The target was an HTH AsnC-type domain-containing protein from an unclassified Candidatus Bathyarchaeota, possibly just one domain of it. Its site combined a strand available for backbone pairing with a neighboring helix bearing leucines and positively charged side chains.

Target sequence: MLDDISAKVLDEYLRDSRQSIREVARKVGVSSGTVASRLKEMEEEGIIRRYSAILDYEKLGFELTAITEITVSDGKMLEVGEAIAKLSQATGVYNITGDSDLMIVGKFRTRKELSDFTKKTLTFPHVLRTKTHLVLNTLKEDFGVIP

Starting minibinder, 94 residues: GKNLTFKLVFDYDVDKNTRIFTMTVFDGDKQVGRLDIDGFRPFDRDAIQAFYEKFKDHPTILRDFKLFLLLAAEFRKDVPDAKEFERFIAQFLQ

Folding the sequences together gives this model.
Amino acid sequence: MLDDISAKVLDEYLRDSRQSIREVARKVGVSSGTVASRLKEMEEEGIIRRYSAILDYEKLGFELTAITEITVSDGKMLEVGEAIAKLSQATGVYNITGDSDLMIVGKFRTRKELSDFTKKTLTFPHVLRTKTHLVLNTLKEDFGVIP
Amino acid sequence: GKNLTFKLVFDYDVDKNTRIFTMTVFDGDKQVGRLDIDGFRPFDRDAIQAFYEKFKDHPTILRDFKLFLLLAAEFRKDVPDAKEFERFIAQFLQ
């Protein structure tokens, strides 16, 4: 569980991690050394896994988003899911409850790329069925939850 | 003003060796239209034509029908009648 200072530091970084340590310290009301040490602790503990950019994939030409449910035989859903997770088009791979075993969020530049991805997943051993839902509108796609 | 919505589903079943592509149209909770395109076996020209005739005056549905047909064509490129399907759907893509 994060203490109050660490939570405020993390909140500032979720808004803009390009801020200087000094600016974050001013906003949180602590020393720059406190901010630096809390960031280092959260990185070492794996709370902050890495820093990266959040992209607008539509502006980059990824005009198709699809959600694919996959049914897997013989209890092999984790192995299949890990293989699918290596594919660059898959931005989320989930082992789920219900009628299907995996749920995949994928982003694609072309209809051909979506088709090729789907057919490739069907070649993996133990894949019994895929059901692909085309996303008509992405209303929100943000993995940042304010702690 | 009708506020129609729709769902596009591309269903592949390996054990049954089937591919079924479905566009379903809803008015609220009520299904008011459905088109199935076989992704493996010969397609039904009359069914596709009838769906077009039913929804051609609904610009949003028509736009997504065109997308549905284009995706179906991509998914059907490996079957014997792929070129026939592409030629047939061209009339709806104007």

Every structure and every effect on binding here was a prediction model's judgment, and none was measured.

At the start, the binder's first strand ran along the target from Leu128 to Leu136, while its second helix lay against the target helix around Arg111. Each candidate carried one or more swaps in the parent sequence, meaning the best binder up to that point.

The first candidate changed phenylalanine 10 to asparagine, and by the model it was less likely to bind. Phe10, in the binder's first strand, had made a backbone hydrogen bond with target Thr132. Asparagine has the same backbone groups, yet the binder could no longer be placed reliably, suggesting that the side chain mattered too.

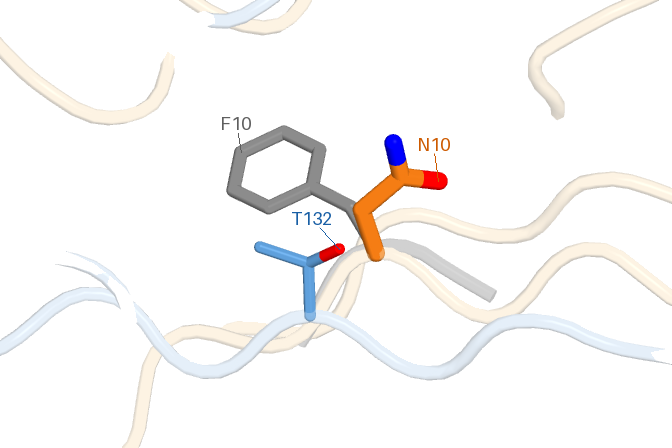
Phenylalanine 10 to asparagine beside target Thr132, with the old side chain gray, the new one orange and the target blue. Here and below, any dashes link polar atoms that lie close in one sampled model; the description keeps to bonds found in a majority of the models.

Next, aspartate 13 to leucine came together with glutamate 74 to leucine, and the predicted chance of binding fell. Binder Asp13 had rested against target Arg129, and binder Glu74 against target Arg111 and Lys112. Afterward the binder's position was uncertain. Removing acids from such basic surroundings may have hurt, but neither swap could be blamed alone.

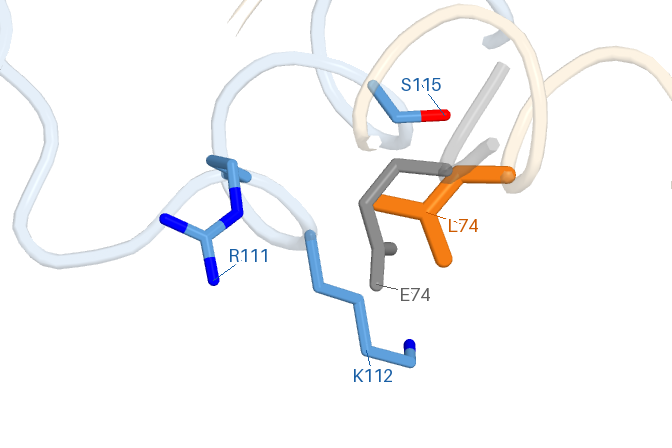
Glutamate 74 to leucine, with target Arg111, Lys112 and Ser115.

Phenylalanine 10 to arginine made binding far less likely, by the model. The backbone pairing with target Thr132 gave way to a complex too uncertain to read. A long, positive side chain probably suited neither the nonpolar surface nor the target's nearby Lys119.

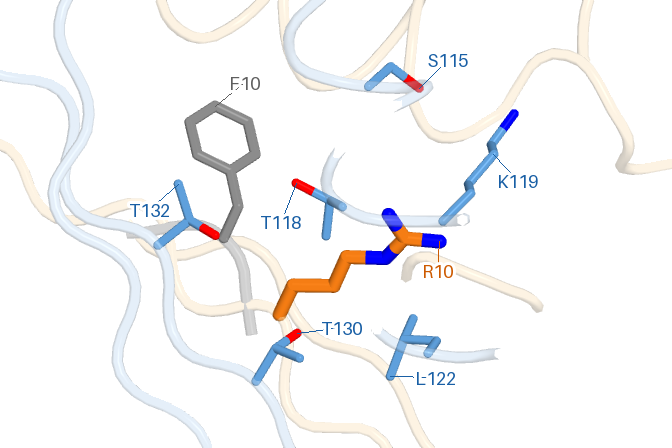
Phenylalanine 10 to arginine, with target Thr118, Lys119, Leu122 and Thr132.

With phenylalanine 10 to leucine, the model found binding about as likely as before. Leu10 kept the backbone bond to target Thr132 and also leaned on that residue, while binder Phe75 gained a hydrogen bond to target Lys119. Another hydrophobic side chain could apparently stand in for the ring. The starting design remained the parent sequence.

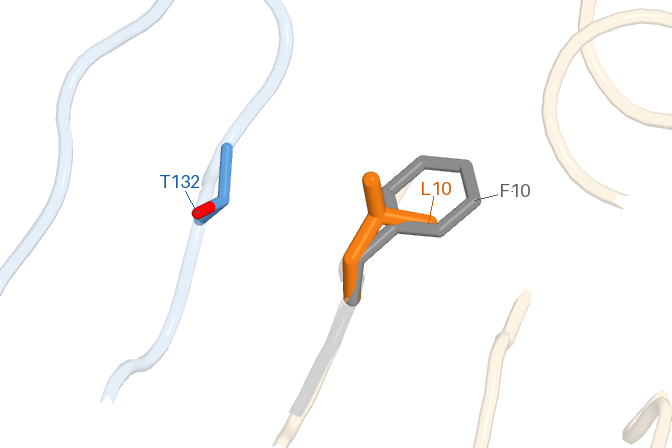
Phenylalanine 10 to leucine, next to target Thr132.

Swapping phenylalanine 6 to leucine gave a candidate more likely to bind, by the model, and it became the parent sequence. Both side chains, early in the binder's first strand, touched target Leu136, so the contacts did not explain the gain.

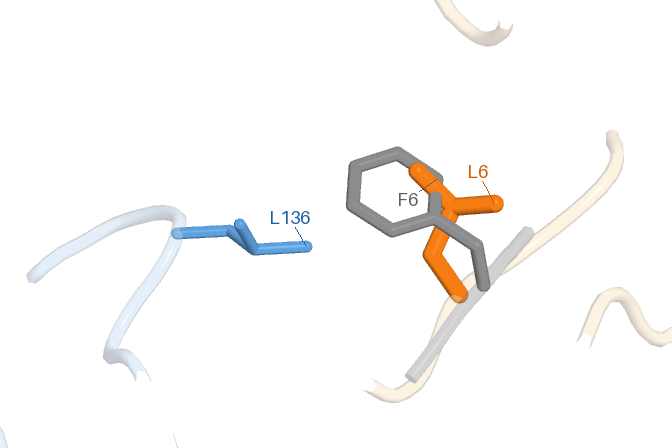
Phenylalanine 6 to leucine, next to target Leu136.

Leucine 6 to alanine, paired with leucine 71 to valine, raised the modelled likelihood of binding, and both were kept. Ala6 only grazed target Leu136, while Val71, in the binder's second helix, retained the leucine's contacts with target Arg111 and Leu134. Binder Phe10, Asp64 and Phe75 picked up target Leu134, Leu136 and Leu114, respectively. Smaller side chains may have let their neighbors settle closer, though the credit belonged to the pair.

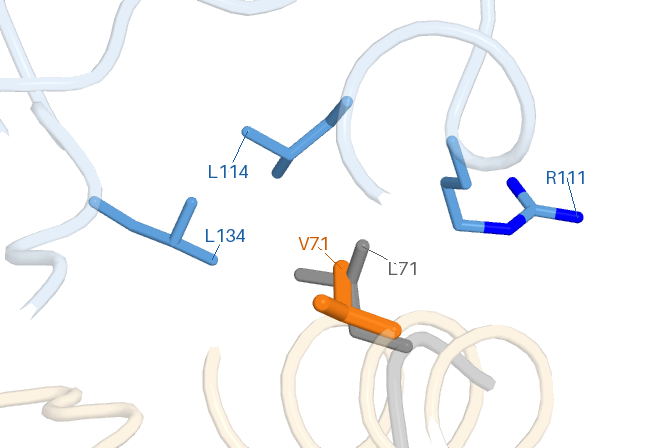
Leucine 71 to valine, with target Arg111, Leu114 and Leu134.

After leucine 8 to threonine, the model judged binding less likely, and the swap was dropped. Binder Leu8 had both hydrogen-bonded to the backbone of target Leu134 and nestled against it. Thr8 merely brushed target Thr132, His133 and Leu134. The strand seemed to loosen here, despite a new salt bridge from binder Asp13 to target Arg129.

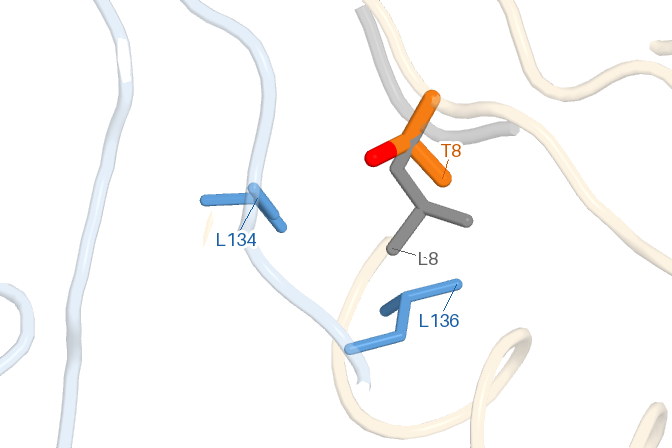
Leucine 8 to threonine, with target Leu134 and Leu136.

Aspartate 13 to lysine left the predicted chance of binding about level, so the parent sequence stood. The aspartate had only skimmed target Leu128 and Arg129, whereas the lysine lay against Arg129, bringing like charges together. Added packing may have offset the repulsion, or charge here may have mattered little.

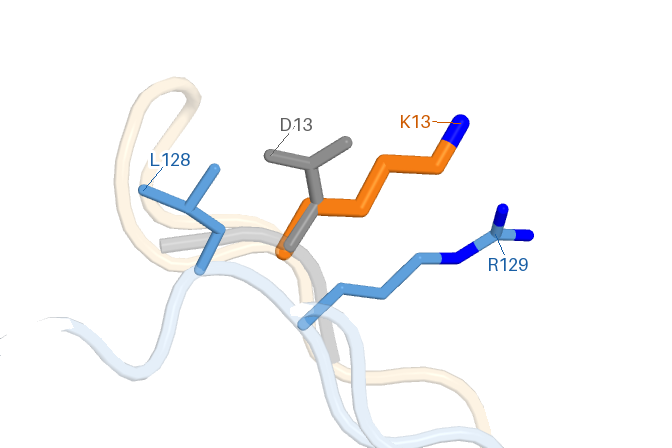
Aspartate 13 to lysine, with target Leu128 and Arg129.

Then came tyrosine 12 to aspartate, which was more likely to bind, by the model, and was carried forward. Like the tyrosine, Asp12 touched target Leu122 and paired with the backbone of target Thr130. The differences lay nearby: binder Phe10 left target Leu134 for Leu114, Thr118 and Thr132. Removing the bulky tyrosine plausibly made room for that shift. The gain came even though binder Asp11 lost its salt bridge to target Arg129 and binder Leu67 lost touch with target Leu134.

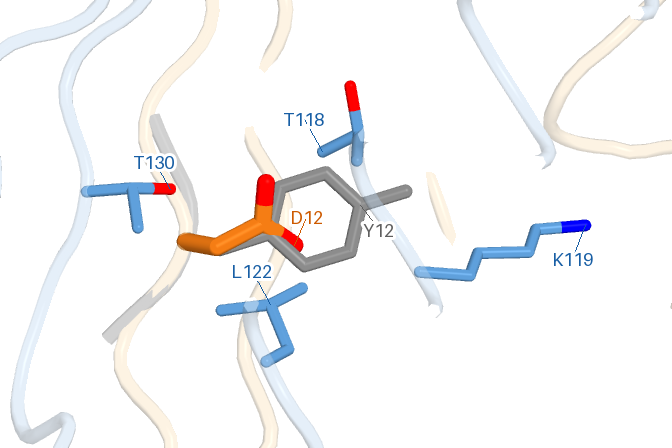
Tyrosine 12 to aspartate, with target Thr118, Lys119, Leu122 and Thr130.

Leucine 8 to asparagine lowered the computed likelihood of binding and was set aside. Asn8 preserved the backbone bond and packing with target Leu134, but no longer reached target Leu136. Binder Phe10 also fell back from its new partners to target Leu134. As with threonine, a polar side chain seemed a poor match for this leucine patch.

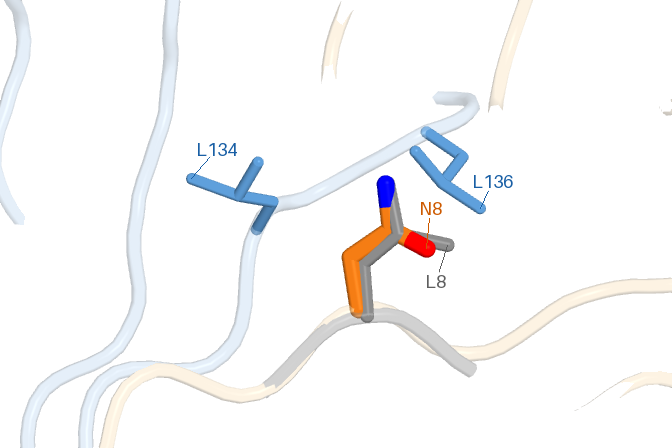
Leucine 8 to asparagine, with target Leu134 and Leu136.

A candidate with valine 71 to isoleucine was about as likely to bind as the parent sequence, by the model, and was not kept. Ile71 held on to target Arg111 and Leu134 and added Leu114. There was apparently room for another carbon, but little to gain from it.

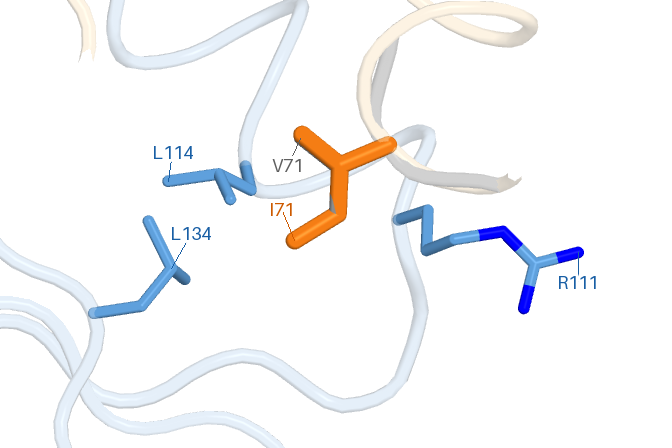
Valine 71 to isoleucine, with target Arg111, Leu114 and Leu134.

For phenylalanine 10 to tyrosine, predicted binding was no more or less likely, and phenylalanine stayed. Tyr10 maintained the backbone bond to target Thr132, but traded packing against target Leu114, Thr118 and Thr132 for Leu134. Binder Asp11 lost a salt bridge to target Lys131. The ring presumably still supplied enough nonpolar surface.

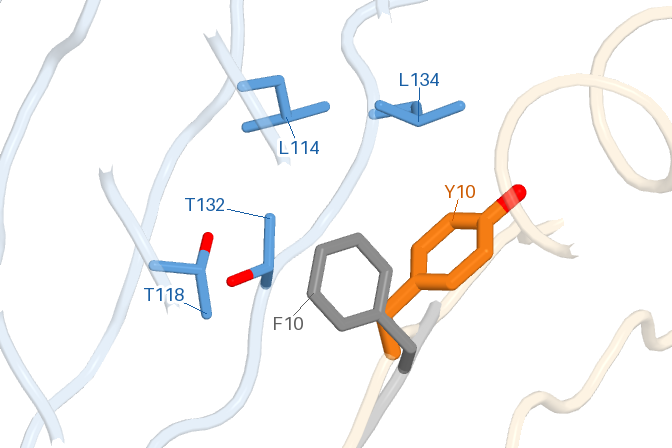
Phenylalanine 10 to tyrosine, with target Leu114, Thr118, Thr132 and Leu134.

Changing phenylalanine 75 to glutamate made the design less likely to bind, by the model, so the parent sequence held. From the binder's second helix, Phe75 had covered target Leu114, Ser115 and Thr118. Glu75 kept only Ser115, adding a hydrogen bond to it, and binder Phe10 slipped away from the target helix. That polar bond apparently could not replace the ring's broad packing.

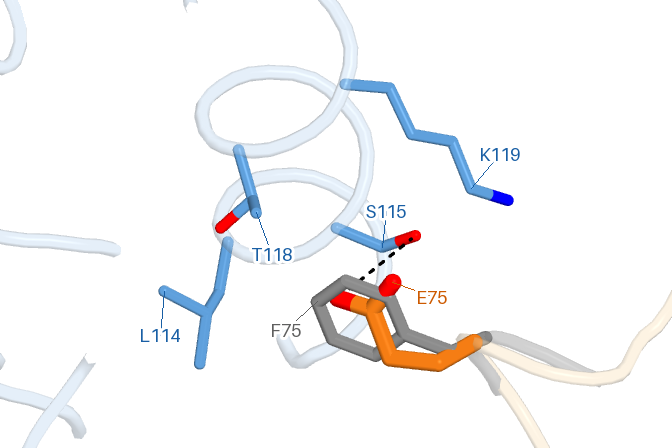
Phenylalanine 75 to glutamate, with target Leu114, Ser115, Thr118 and Lys119.

Phenylalanine 68 to leucine hardly moved the modelled chance of binding and was not adopted. Neither residue, in the binder's second helix, touched the target consistently, which probably explained the tolerance. New contacts from binder Val9 to target His133 and binder Leu67 to target Leu134 brought no evident benefit.

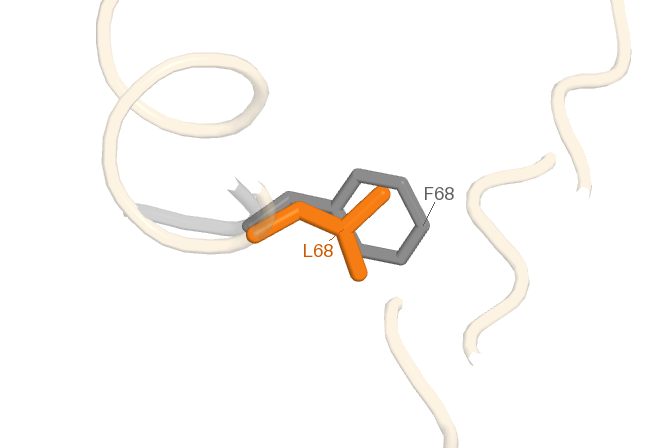
Phenylalanine 68 to leucine, with no target residue close enough to draw.

With phenylalanine 10 to isoleucine, the model called binding more likely, and this became the parent sequence. Ile10 kept the backbone bond and packing with target Thr132 while giving up Leu114 and Thr118. Elsewhere, binder Val14, Arg19 and Leu67 gained contact with target Leu122, Lys119 and Leu64, respectively. Isoleucine branches close to the backbone and favors strands, which may have helped seat the binder. Leucine had brought no such gain, although it was tried in an earlier parent sequence.

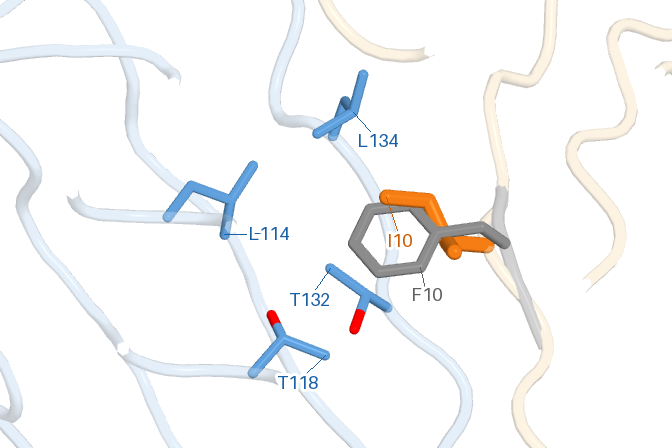
Phenylalanine 10 to isoleucine, with target Leu114, Thr118, Thr132 and Leu134.

Valine 14 to leucine left binding about equally likely, by the model, and valine was retained. In the loop after the binder's first strand, Leu14 still touched target Leu122 and bonded to the backbone of target Leu128, but lost valine's packing against Leu128. Either hydrophobic residue seemed adequate.

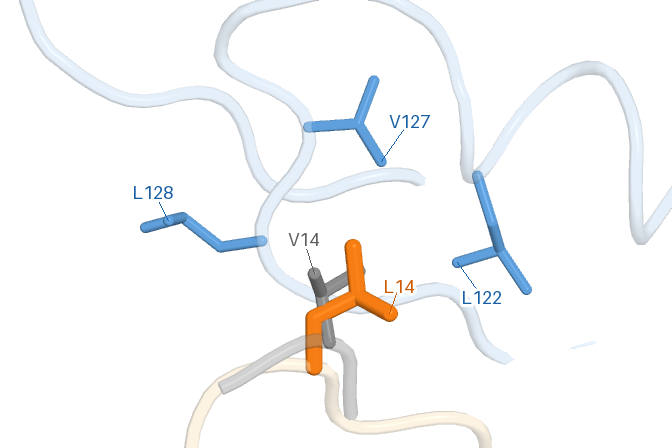
Valine 14 to leucine, with target Leu122, Val127 and Leu128.

The swap of valine 71 to lysine produced a candidate far less likely to bind, by the model, and it was discarded. Lys71 added target Leu64 and Leu114 to valine's partners, Arg111 and Leu134. However, that put a positive charge among leucines and beside an arginine, probably at a steep cost. Binder Ile10, Val14 and Arg19 also lost their packing against target Thr132, Leu122 and Lys119, respectively.

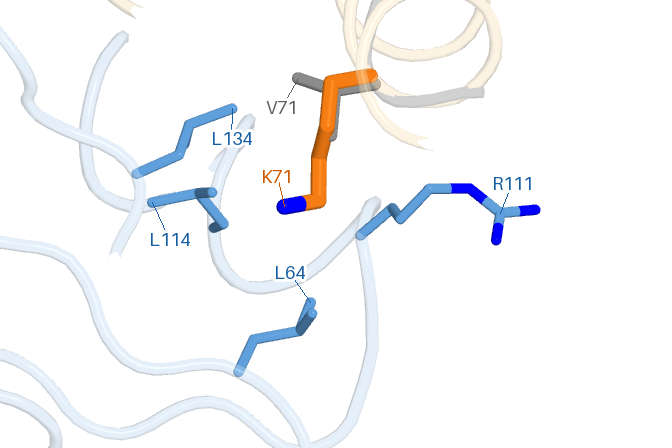
Valine 71 to lysine, with target Leu64, Arg111, Leu114 and Leu134.

Aspartate 15 to arginine, combined with leucine 67 to phenylalanine, reduced the predicted likelihood of binding, and neither was kept. In the binder's loop, Arg15 lay against target Leu128, which the aspartate had scarcely reached. In its helix, Phe67 extended beyond target Leu64 to Leu134 and Leu136. Meanwhile, binder Asp11 switched its salt bridge from target Lys131 to Arg129, and binder Asp13 lost contact with that arginine. This rearrangement may have outweighed the added packing, but the swaps' effects could not be separated.

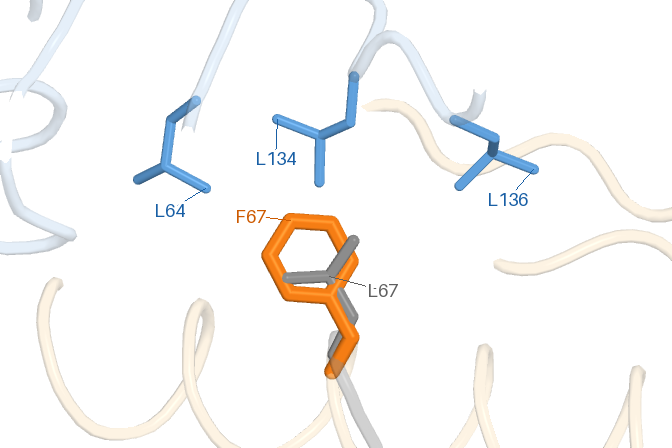
Leucine 67 to phenylalanine, with target Leu64, Leu134 and Leu136.

The best design overall thus combined phenylalanine 6 to alanine, phenylalanine 10 to isoleucine, tyrosine 12 to aspartate and leucine 71 to valine. By the model, it was far more likely to bind than the start, and its interface was predicted with confidence.

Final sequence: GKNLTAKLVIDDDVDKNTRIFTMTVFDGDKQVGRLDIDGFRPFDRDAIQAFYEKFKDHPTILRDFKLFLLVAAEFRKDVPDAKEFERFIAQFLQ

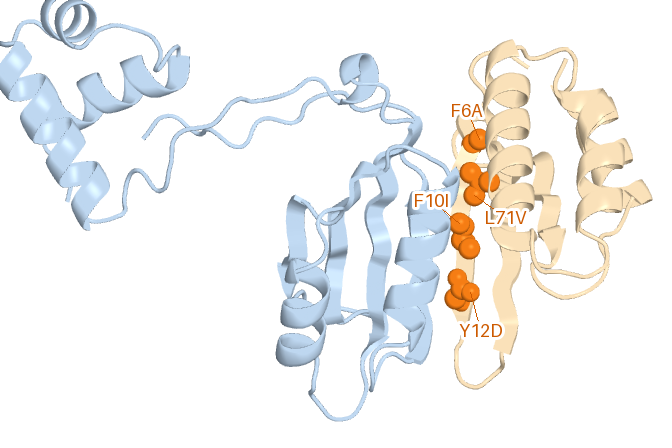
The whole final complex, with the target pale blue, the binder pale orange and side chains that differ from the start as orange spheres.

So what did this target want from a binder? The predictions favored a strand whose positions 8, 10, 12 and 14 paired with the backbone of target Leu134, Thr132, Thr130 and Leu128. They preferred leucine at 8, a hydrophobic residue at 10, especially isoleucine, and aspartate over tyrosine at 12, while accepting valine or leucine at 14. Binder Asp11 supplied a salt bridge to target Lys131, and position 6 did better with something smaller than phenylalanine.

On the binder's helix, the predictions favored valine or isoleucine at 71 and phenylalanine at 75, with Glu74 remaining beside target Arg111 and Lys112. They disfavored small polar residues at binder positions 8 and 10, glutamate at 75 and, above all, positive charge at 10 or 71. Reaching more of the target was not enough to improve predicted binding, which seemed to depend on matching each side chain to its surroundings.